Designing a minibinder for a bacterial DUF4242 domain-containing protein

A phenylalanine, set in a loop between a glycine pair and a proline, marks the site on this target, a bacterial DUF4242 domain-containing protein. Every structure and binding outcome described here is computed rather than measured.

Target sequence: MPKYVIEREIPGAGKLSGEQLKAISQASCGVLSNMGPQIQWVHSYVTADKIYCVYIAPNEEMVREHAKQGGFPANTISEVATIIDPTTAE

Starting binder, 71 residues: DSEEEREMRRLARLAERLLRRRGREAVEAVRGRFEFLRSIIRKARRRGRGARREAREHLRNFRIILEILLQ

Here is the predicted structure of the unmutated complex.
Amino acid sequence: MPKYVIEREIPGAGKLSGEQLKAISQASCGVLSNMGPQIQWVHSYVTADKIYCVYIAPNEEMVREHAKQGGFPANTISEVATIIDPTTAE
Amino acid sequence: DSEEEREMRRLARLAERLLRRRGREAVEAVRGRFEFLRSIIRKARRRGRGARREAREHLRNFRIILEILLQ
């Protein structure tokens, strides 16, 4: 099943409090519960002004629908072609 | 008017401030979120106190998200 990286421009994201991150996470989980098991949130990386979210979904349209129902920006959605790590050099 | 419906109206006014400051993608996401929340509130009216408590939590979380987007 395809994997996607979503870039979300959120000024000040790196300074969000635990309560704010909890609210974002709960909103995402609520949408996922509503959309069913074909879309899965893997994790997200929160940087200074951007959040990079990793999802597994059948297509980009489901990722965009999740963002729409959650009220989250989805500025760039990229399908993962492959994953590399140190073992790829072996 | 339920407490959930009153909070939805307060959130709509807050979102109006966001819409004046943001582009089309933000507007569409906010609209989609309101449609989702209306569905949750409607279902909660049929399912009782526990579901209403859950709906109120979603509303509180959306207020936090709107405030993040407005900063």
């Amino acid at each position: 099943m395809p994997k996607y990286v979503i870039e979300r421009e959120i000024p000040g994201a790196g300074k969000l409090s635990g309560e704010q991150l909890k609210a974002i996470s709960q909103a995402s989980c609520g949408v996922l519960s509503n959309m069913g098991p074909q879309i899965q949130w893997v994790h997200s990386y929160v940087t200074a002004d951007k959040i990079y979210c990793v999802y597994i979904a059948p297509n980009e349209e489901m990722v965009r629908e999740h963002a729409k129902q959650g009220g989250f920006p989805a500025n760039t959605i990229s399908e993962v072609a492959t994953i590399i790590d140190p073992t790829t050099a072996e | 008017d339920s407490e959930e419906e009153r909070e939805m109206r307060r959130l709509a006014r807050l979102a109006e401030r966001l819409l004046r400051r943001r582009g089309r993608e933000a507007v569409e996401a906010v609209r989609g979120r309101f449609e989702f929340l209306r569905s949750i509130i409607r279902k909660a009216r049929r399912r009782g106190r526990g579901a209403r408590r859950e709906a109120r939590e979603h509303l509180r979380n959306f207020r936090i998200i709107l405030e993040i987007l407005l900063q």

The binder's second helix lies against the target's Lys68 to Ala74 stretch, which includes that phenylalanine, Phe72. Its third helix runs along the target helix bearing Gln20, Ala23 and Ile24. Every change is made in the binder, and each variant is built from and compared with the current lead, initially the starting design.

Q: Should Arg33 to Val with Phe36 to Ala go into affinity maturation?

A: No; the pair is predicted to undermine binding severely. In the second helix, Arg33 hydrogen-bonds to the backbone of target Lys68 and Gln69 and lies along Gln69 to Gly71, while Phe36 covers target Val31, Asn34 and Gln69. The variant has no reliable placement, perhaps because the smaller side chains leave that surface bare.

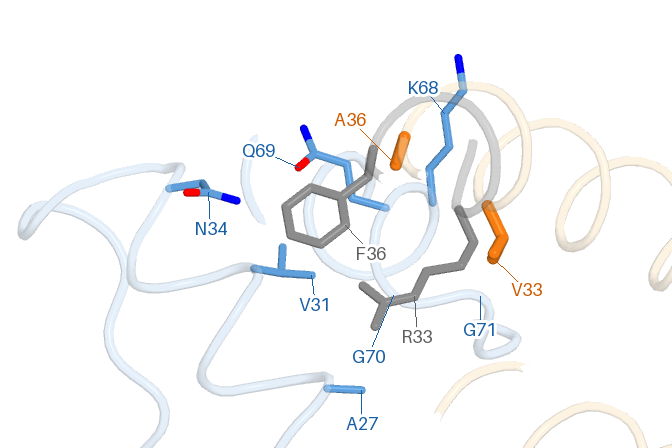
Arg33 to Val and Phe36 to Ala, old side chains gray and new ones orange, with target Val31, Asn34 and Gln69 in blue. Each close-up shows one of several predicted models, with close polar atoms joined by dashes; some don't hold up in repeat predictions, and the text doesn't count them.

Q: Would swapping the current lead for the Arg33 to Gly, Ile68 to His variant improve our hit?

A: No, it is a large predicted setback, with no convincing bound arrangement. Glycine removes the side chain at 33 and tends to loosen helices. In the third helix, histidine puts a polar ring where Ile68 meets target Leu16, Gln20 and Ile24. Either change could be responsible.

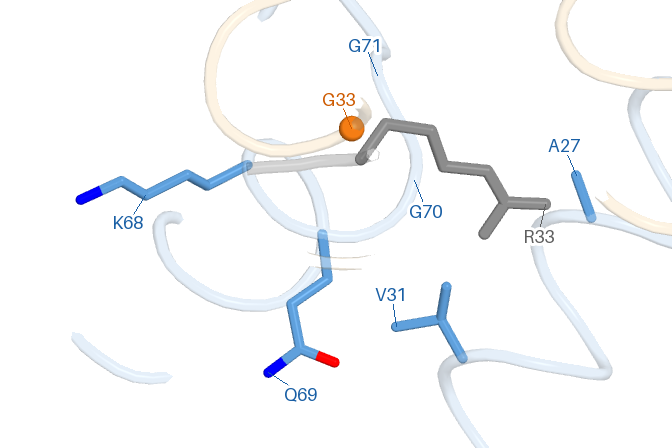
Arg33 to Gly beside target Lys68 to Gly71.

Q: Does Arg33 to Leu with Ile68 to Phe improve recognition of the target?

A: No, predicted recognition worsens sharply, and the binder's position becomes uncertain. Leucine suits a helix, but its side chain cannot hydrogen-bond to target Gln69. Phenylalanine keeps position 68 hydrophobic, yet may fit poorly against target Leu16 and Ile24.

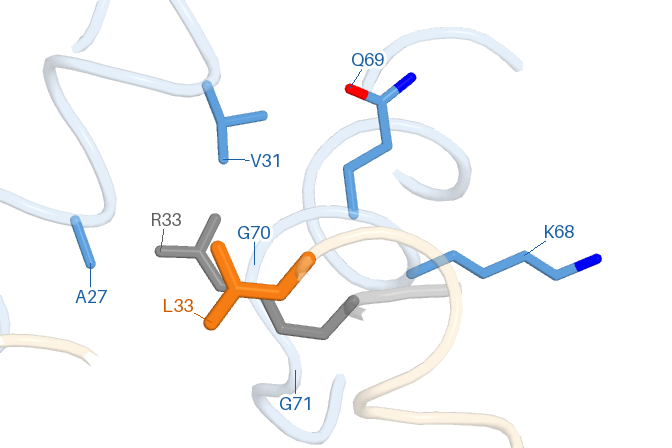
Arg33 to Leu near target Gln69, Gly70 and Gly71.

Q: What is the call on Arg33 to His with Phe36 to His: keep, cut or indifferent?

A: Cut; modelled binding is far worse, and no dependable complex emerges. Histidine has less reach than arginine and is more polar than the phenylalanine resting on target Val31. This variant alone cannot separate those effects.

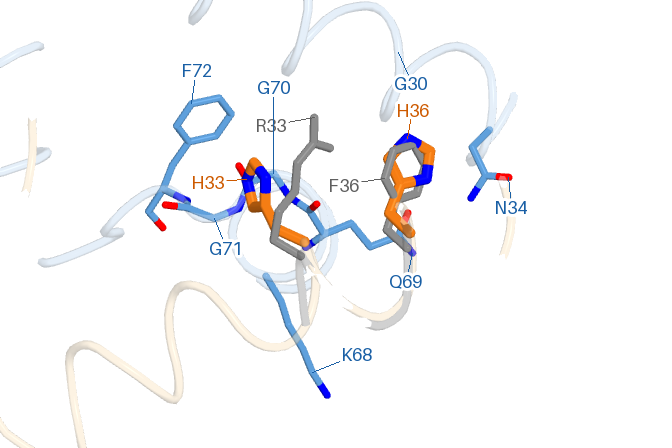
Arg33 to His and Phe36 to His, overlaid on the earlier design's pose, with target Asn34, Gln69 and Gly70.

Q: Does Ala29 to Met with Arg33 to His belong in affinity maturation?

A: It is optional; predicted binding is about the same, so the lead stays. Met29 keeps alanine's contacts with target Gly71 and Phe72 and adds Pro73, while His33 hydrogen-bonds to the backbone of target Gln69 and Gly70. Binder Phe36 and Leu69 also gain target Gly30 and Phe72, respectively. Histidine can therefore serve at 33, suggesting that the previous variant suffers from His36, or that Met29 compensates here.

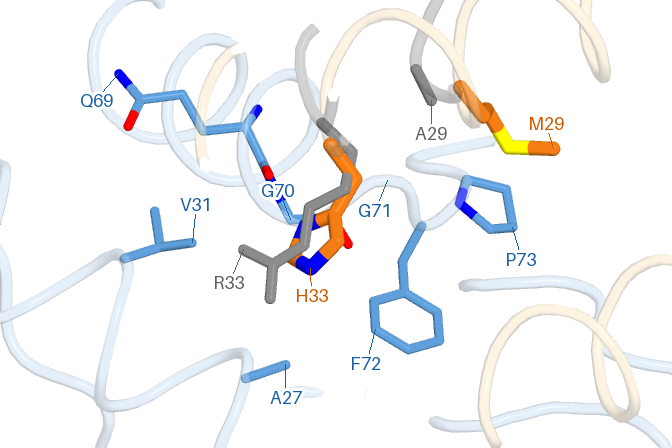
Ala29 to Met and Arg33 to His along target Gln69 to Pro73.

Q: Would the Asn61 to Lys, Ile65 to Thr variant make a better hit than the current lead?

A: No, it is a major computed setback. In the third helix, Asn61 touches target Ala23 and hydrogen-bonds to Gln26, while Ile65 sits against target Ile24 and Phe72. The variant cannot be placed with confidence. Lysine may be too long for the polar contact, and threonine too small and polar for the hydrophobic one.

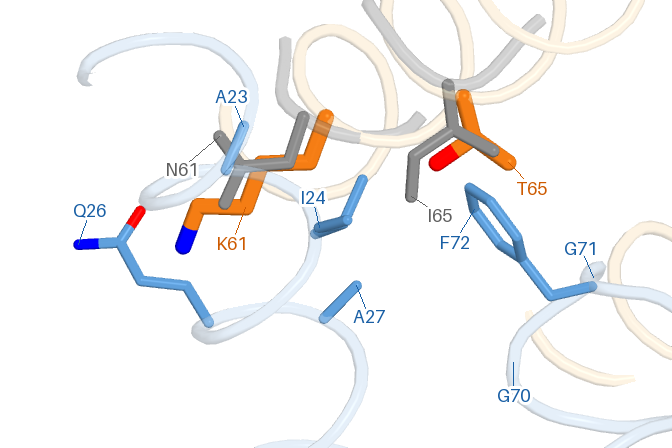
Asn61 to Lys and Ile65 to Thr with target Ala23, Ile24, Gln26 and Phe72.

Q: Does Gly32 to Tyr with Ile68 to Tyr confer better recognition?

A: No, recognition is expected to be much worse. Gly32, in the second helix, only grazes target Lys68 and Gln69, whereas Ile68 nestles against target Leu16, Gln20 and Ile24. A bulky tyrosine could crowd either spot, though there is no trustworthy structure to confirm it.

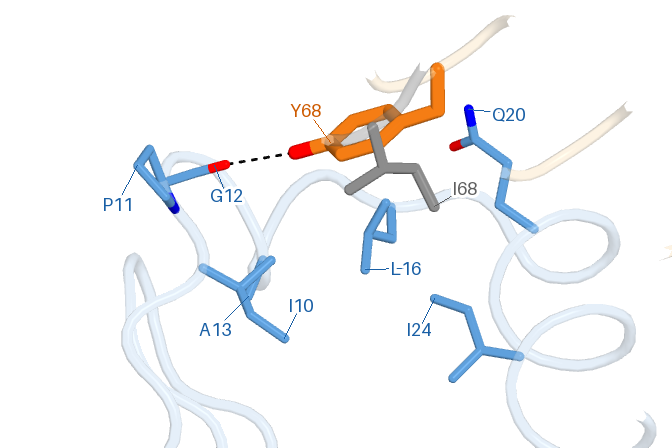
Ile68 to Tyr near target Leu16, Gln20 and Ile24.

Q: Keep, cut or indifferent: Ala29 to Ile with Leu37 to Met?

A: Keep; predicted binding improves, and this becomes the current lead. Ile29 extends alanine's packing on target Gly71 and Phe72 to Pro73, while neither residue at 37 steadily touches the target. Better coverage of the nonpolar loop is a plausible reason, but Met29 reaches it too without a net gain, and Met37 may contribute indirectly.

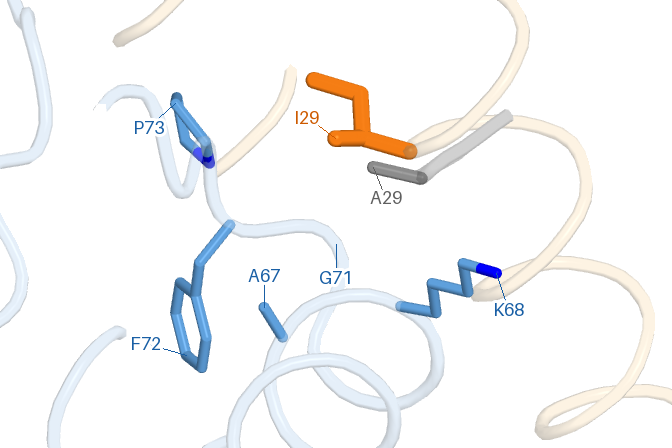
Ala29 to Ile beside target Gly71, Phe72 and Pro73.

Q: Should Ile29 to Ala with Arg60 to Ser advance to affinity maturation?

A: No; modelled binding falls steeply, with no credible docked position. Alanine shortens the side chain that reaches target Pro73. In the lead, Arg60 on the third helix forms a salt bridge with target Glu19, which an uncharged serine cannot reproduce. Both losses may matter.

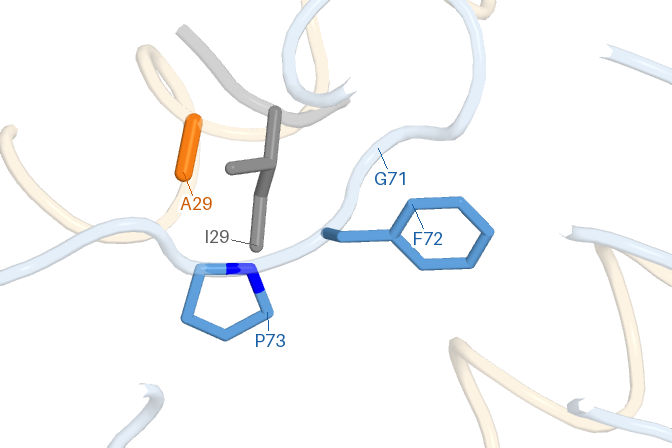
Ile29 to Ala with target Gly71 to Pro73.

Q: Would trading the current lead for His58 to Leu with Arg60 to Ser improve the hit?

A: No, the prediction is a severe setback and an unresolved binding mode. His58, in the third helix, rests on target Gly30, and Arg60 again loses the charge that pairs with target Glu19. Suspicion falls on the recurring Ser60, but it is never tested alone.

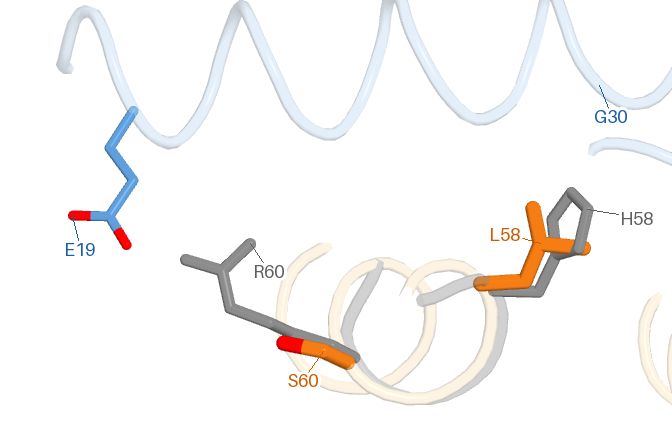
His58 to Leu and Arg60 to Ser with target Gly30 and Glu19.

Q: Is the target better recognized after Ile29 to Ala and His58 to Asp?

A: No, computed recognition deteriorates greatly, and the complex is poorly defined. Besides trimming the side chain at the target loop, this variant puts a negative charge where histidine meets target Gly30. Burying that charge could be costly.

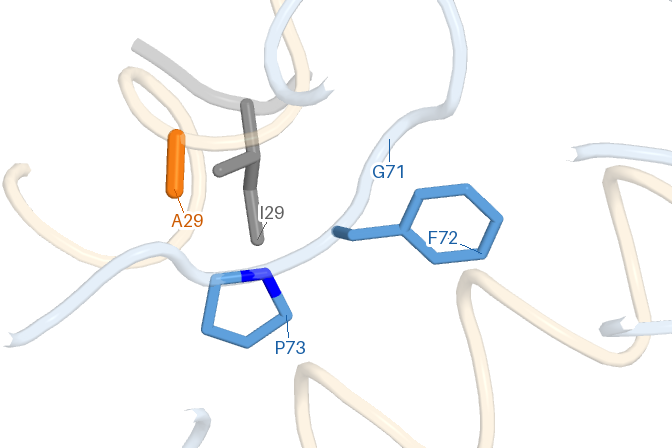
Ile29 to Ala, superimposed on the earlier design's pose, near target Gly71 to Pro73.

Q: What is the verdict on Ala26 to Leu with Glu57 to Ser: keep, cut or indifferent?

A: Keep; modelled binding improves, and both changes join the lead. Ala26, in the second helix, has no steady contact, but leucine reaches target Pro73, and binder Ile29 now also touches target Lys68. Ser57 merely brushes target Gln26, giving up glutamate's hydrogen bond. That bond appears dispensable here, possibly outweighed by the added hydrophobic packing.

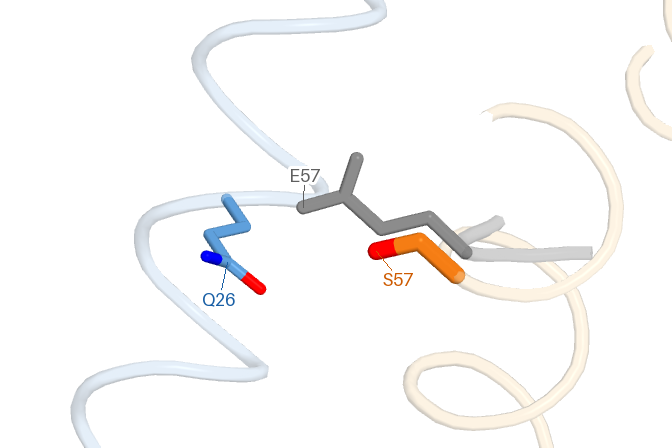
Glu57 to Ser beside target Gln26.

Q: Should affinity maturation include Ile29 to Ala with Asn61 to Lys?

A: No; binding is predicted to weaken greatly. Ala29 loses target Lys68 and Pro73. Lys61 leans on target Gln26 but lacks asparagine's hydrogen bond and its contact with Ala23. Binder Phe36 also loses target Val31 and Asn34, and binder Ile65 loses target Ile24. New contacts with target Ala74 and Phe72 apparently cannot offset this looser fit along the target helix.

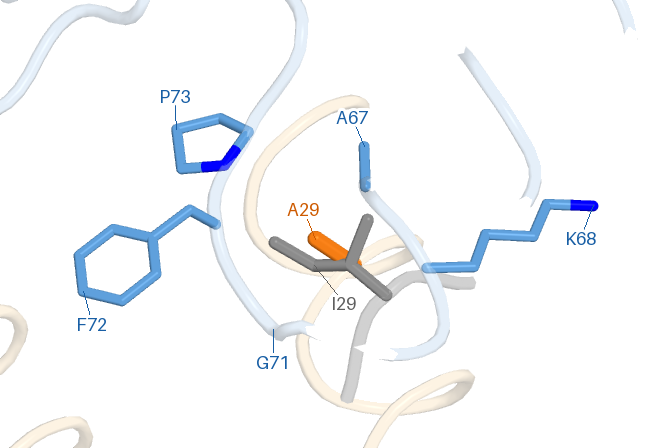
Ile29 to Ala with target Lys68, Gly71, Phe72 and Pro73.

Q: Would replacing the current lead with the Leu14 to Arg, Ile40 to Lys variant improve our hit?

A: Yes, it is a predicted improvement and becomes the lead. Neither position, in the first and second helices respectively, steadily contacts the target before or after. Elsewhere, binder Arg33 gains target Ala27, and binder Ile64 gains target Glu19. Binder Asn61 exchanges its earlier contacts for a hydrogen bond to the backbone of target Ala23. The effect seems indirect, and the contacts do not establish its cause.

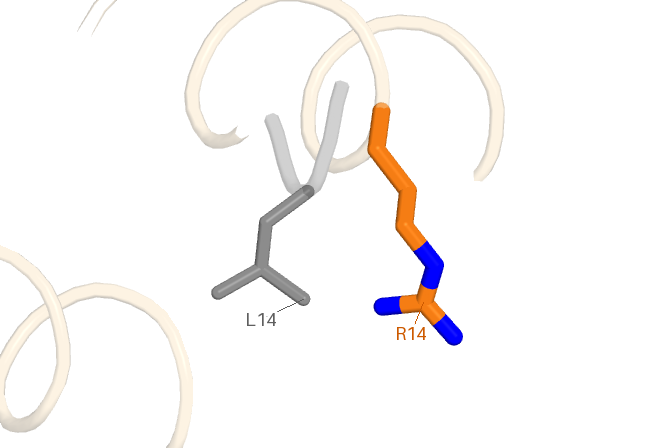
Leu14 to Arg, with no target residue near enough to draw.

Q: Does Glu25 to Gln with Ile64 to Met enhance recognition?

A: No, predicted recognition worsens. Glu25, in the second helix, only skims target Arg64 and Ala74, and glutamine makes no lasting contact. Binder Met64 meets target Glu19, Gln20 and Ala23 just as isoleucine does. The contacts explain little, though lost charge attraction or methionine's flexibility might contribute.

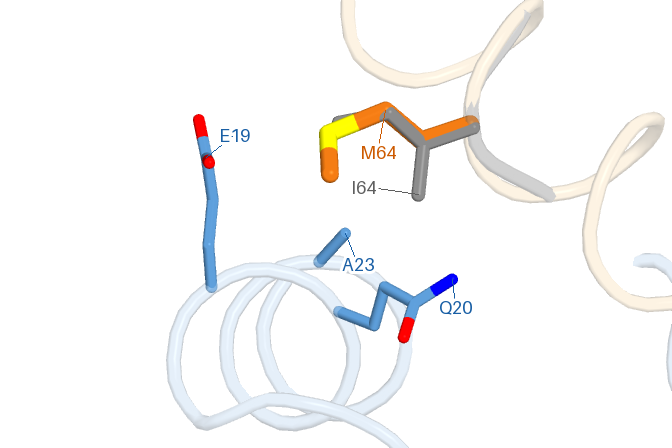
Ile64 to Met against target Glu19, Gln20 and Ala23.

Q: Glu25 to Trp with Arg33 to Leu: keep, cut or indifferent?

A: Cut; computed binding is much worse, with no reliable pose. Tryptophan adds bulk at the interface edge near target Arg64. Leucine replaces an arginine that spans target Ala27, Gly70 and Gly71 and bonds to the Gln69 backbone. Both Leu33 variants fare badly, although each carries a second change.

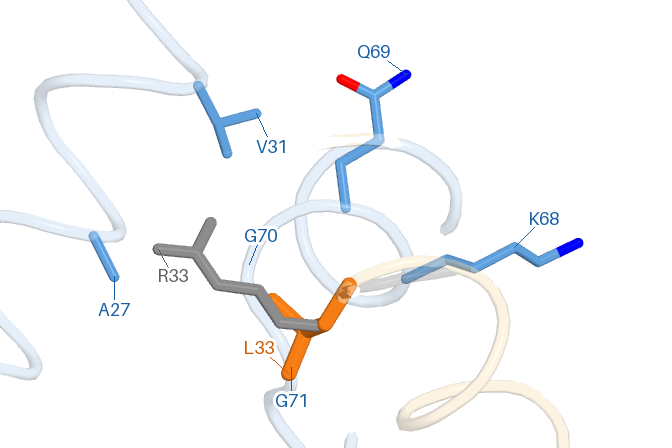
Arg33 to Leu, placed on the earlier design's pose, with target Ala27 and Gln69 to Gly71.

Q: Should Arg33 to Asn with Gln71 to Ser enter affinity maturation?

A: No; it is expected to undermine binding heavily. Asn33 preserves the hydrogen bonds to target Lys68 and Gln69 and still touches Gly71, but loses Ala27 and Gly70. At the binder's tip, glancing contact with target Pro11, Gly12 and Leu16 shrinks to Pro11. The salt bridge to target Glu19, the bond to target Ala23 and binder Ile29's packing on target Lys68 also disappear. Hydrogen bonding at 33 may be insufficient without arginine's reach.

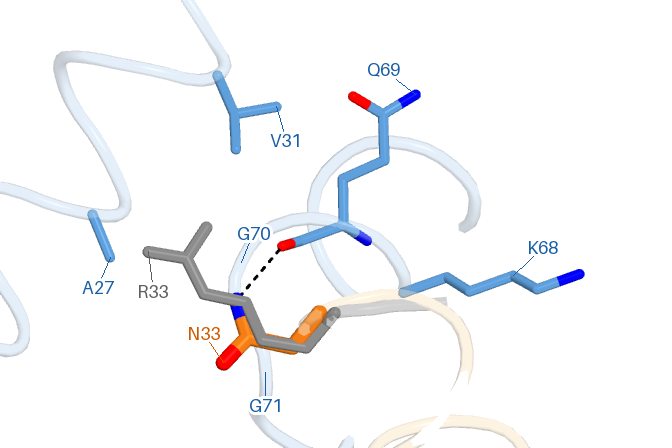
Arg33 to Asn near target Ala27 and Lys68 to Gly71.

The best design carries Leu14 to Arg, Ala26 to Leu, Ala29 to Ile, Leu37 to Met, Ile40 to Lys and Glu57 to Ser. It is predicted to bind far better than the start, with a confidently modelled interface.

Final sequence: DSEEEREMRRLARRAERLLRRRGRELVEIVRGRFEFMRSKIRKARRRGRGARREARSHLRNFRIILEILLQ

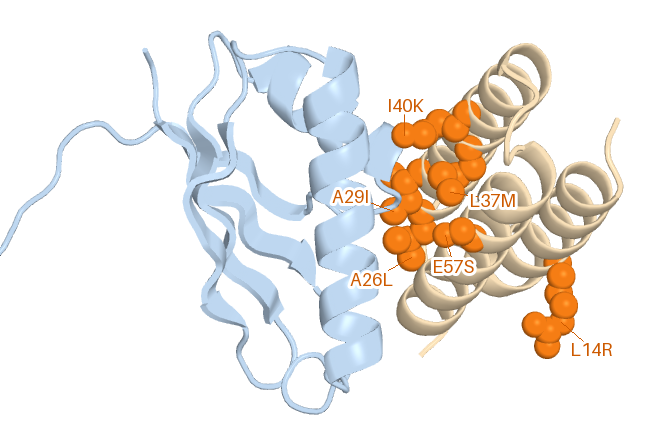
The final complex, target pale blue and binder pale orange, with side chains that differ from the start as orange spheres.

On the binder's second helix, the predictions favor hydrophobic side chains over the target's Gly71 to Pro73 loop, supplied by Leu26 and Ile29. They favor a long hydrogen-bond donor at 33 to meet the target backbone around Gln69, with histidine tolerated alongside Met29, and a nonpolar ring at 36 over target Val31.

On the third helix, they favor Arg60 opposite target Glu19, a compact polar Asn61 by target Ala23, and a hydrophobic strip of Ile64, Ile65, Ile68 and Leu69 covering target Leu16, Gln20, Ile24 and Pro73. Outside the interface, positive charges at binder positions 14 and 40 are favored as a pair.

The predictions disfavor variants that return 29 to alanine, put small or purely hydrophobic residues at 33, shrink 36 or 65, remove the charge at 60, or place lysine at 61 or rings at 68. Because the changes all come in pairs, each single-position preference remains an inference.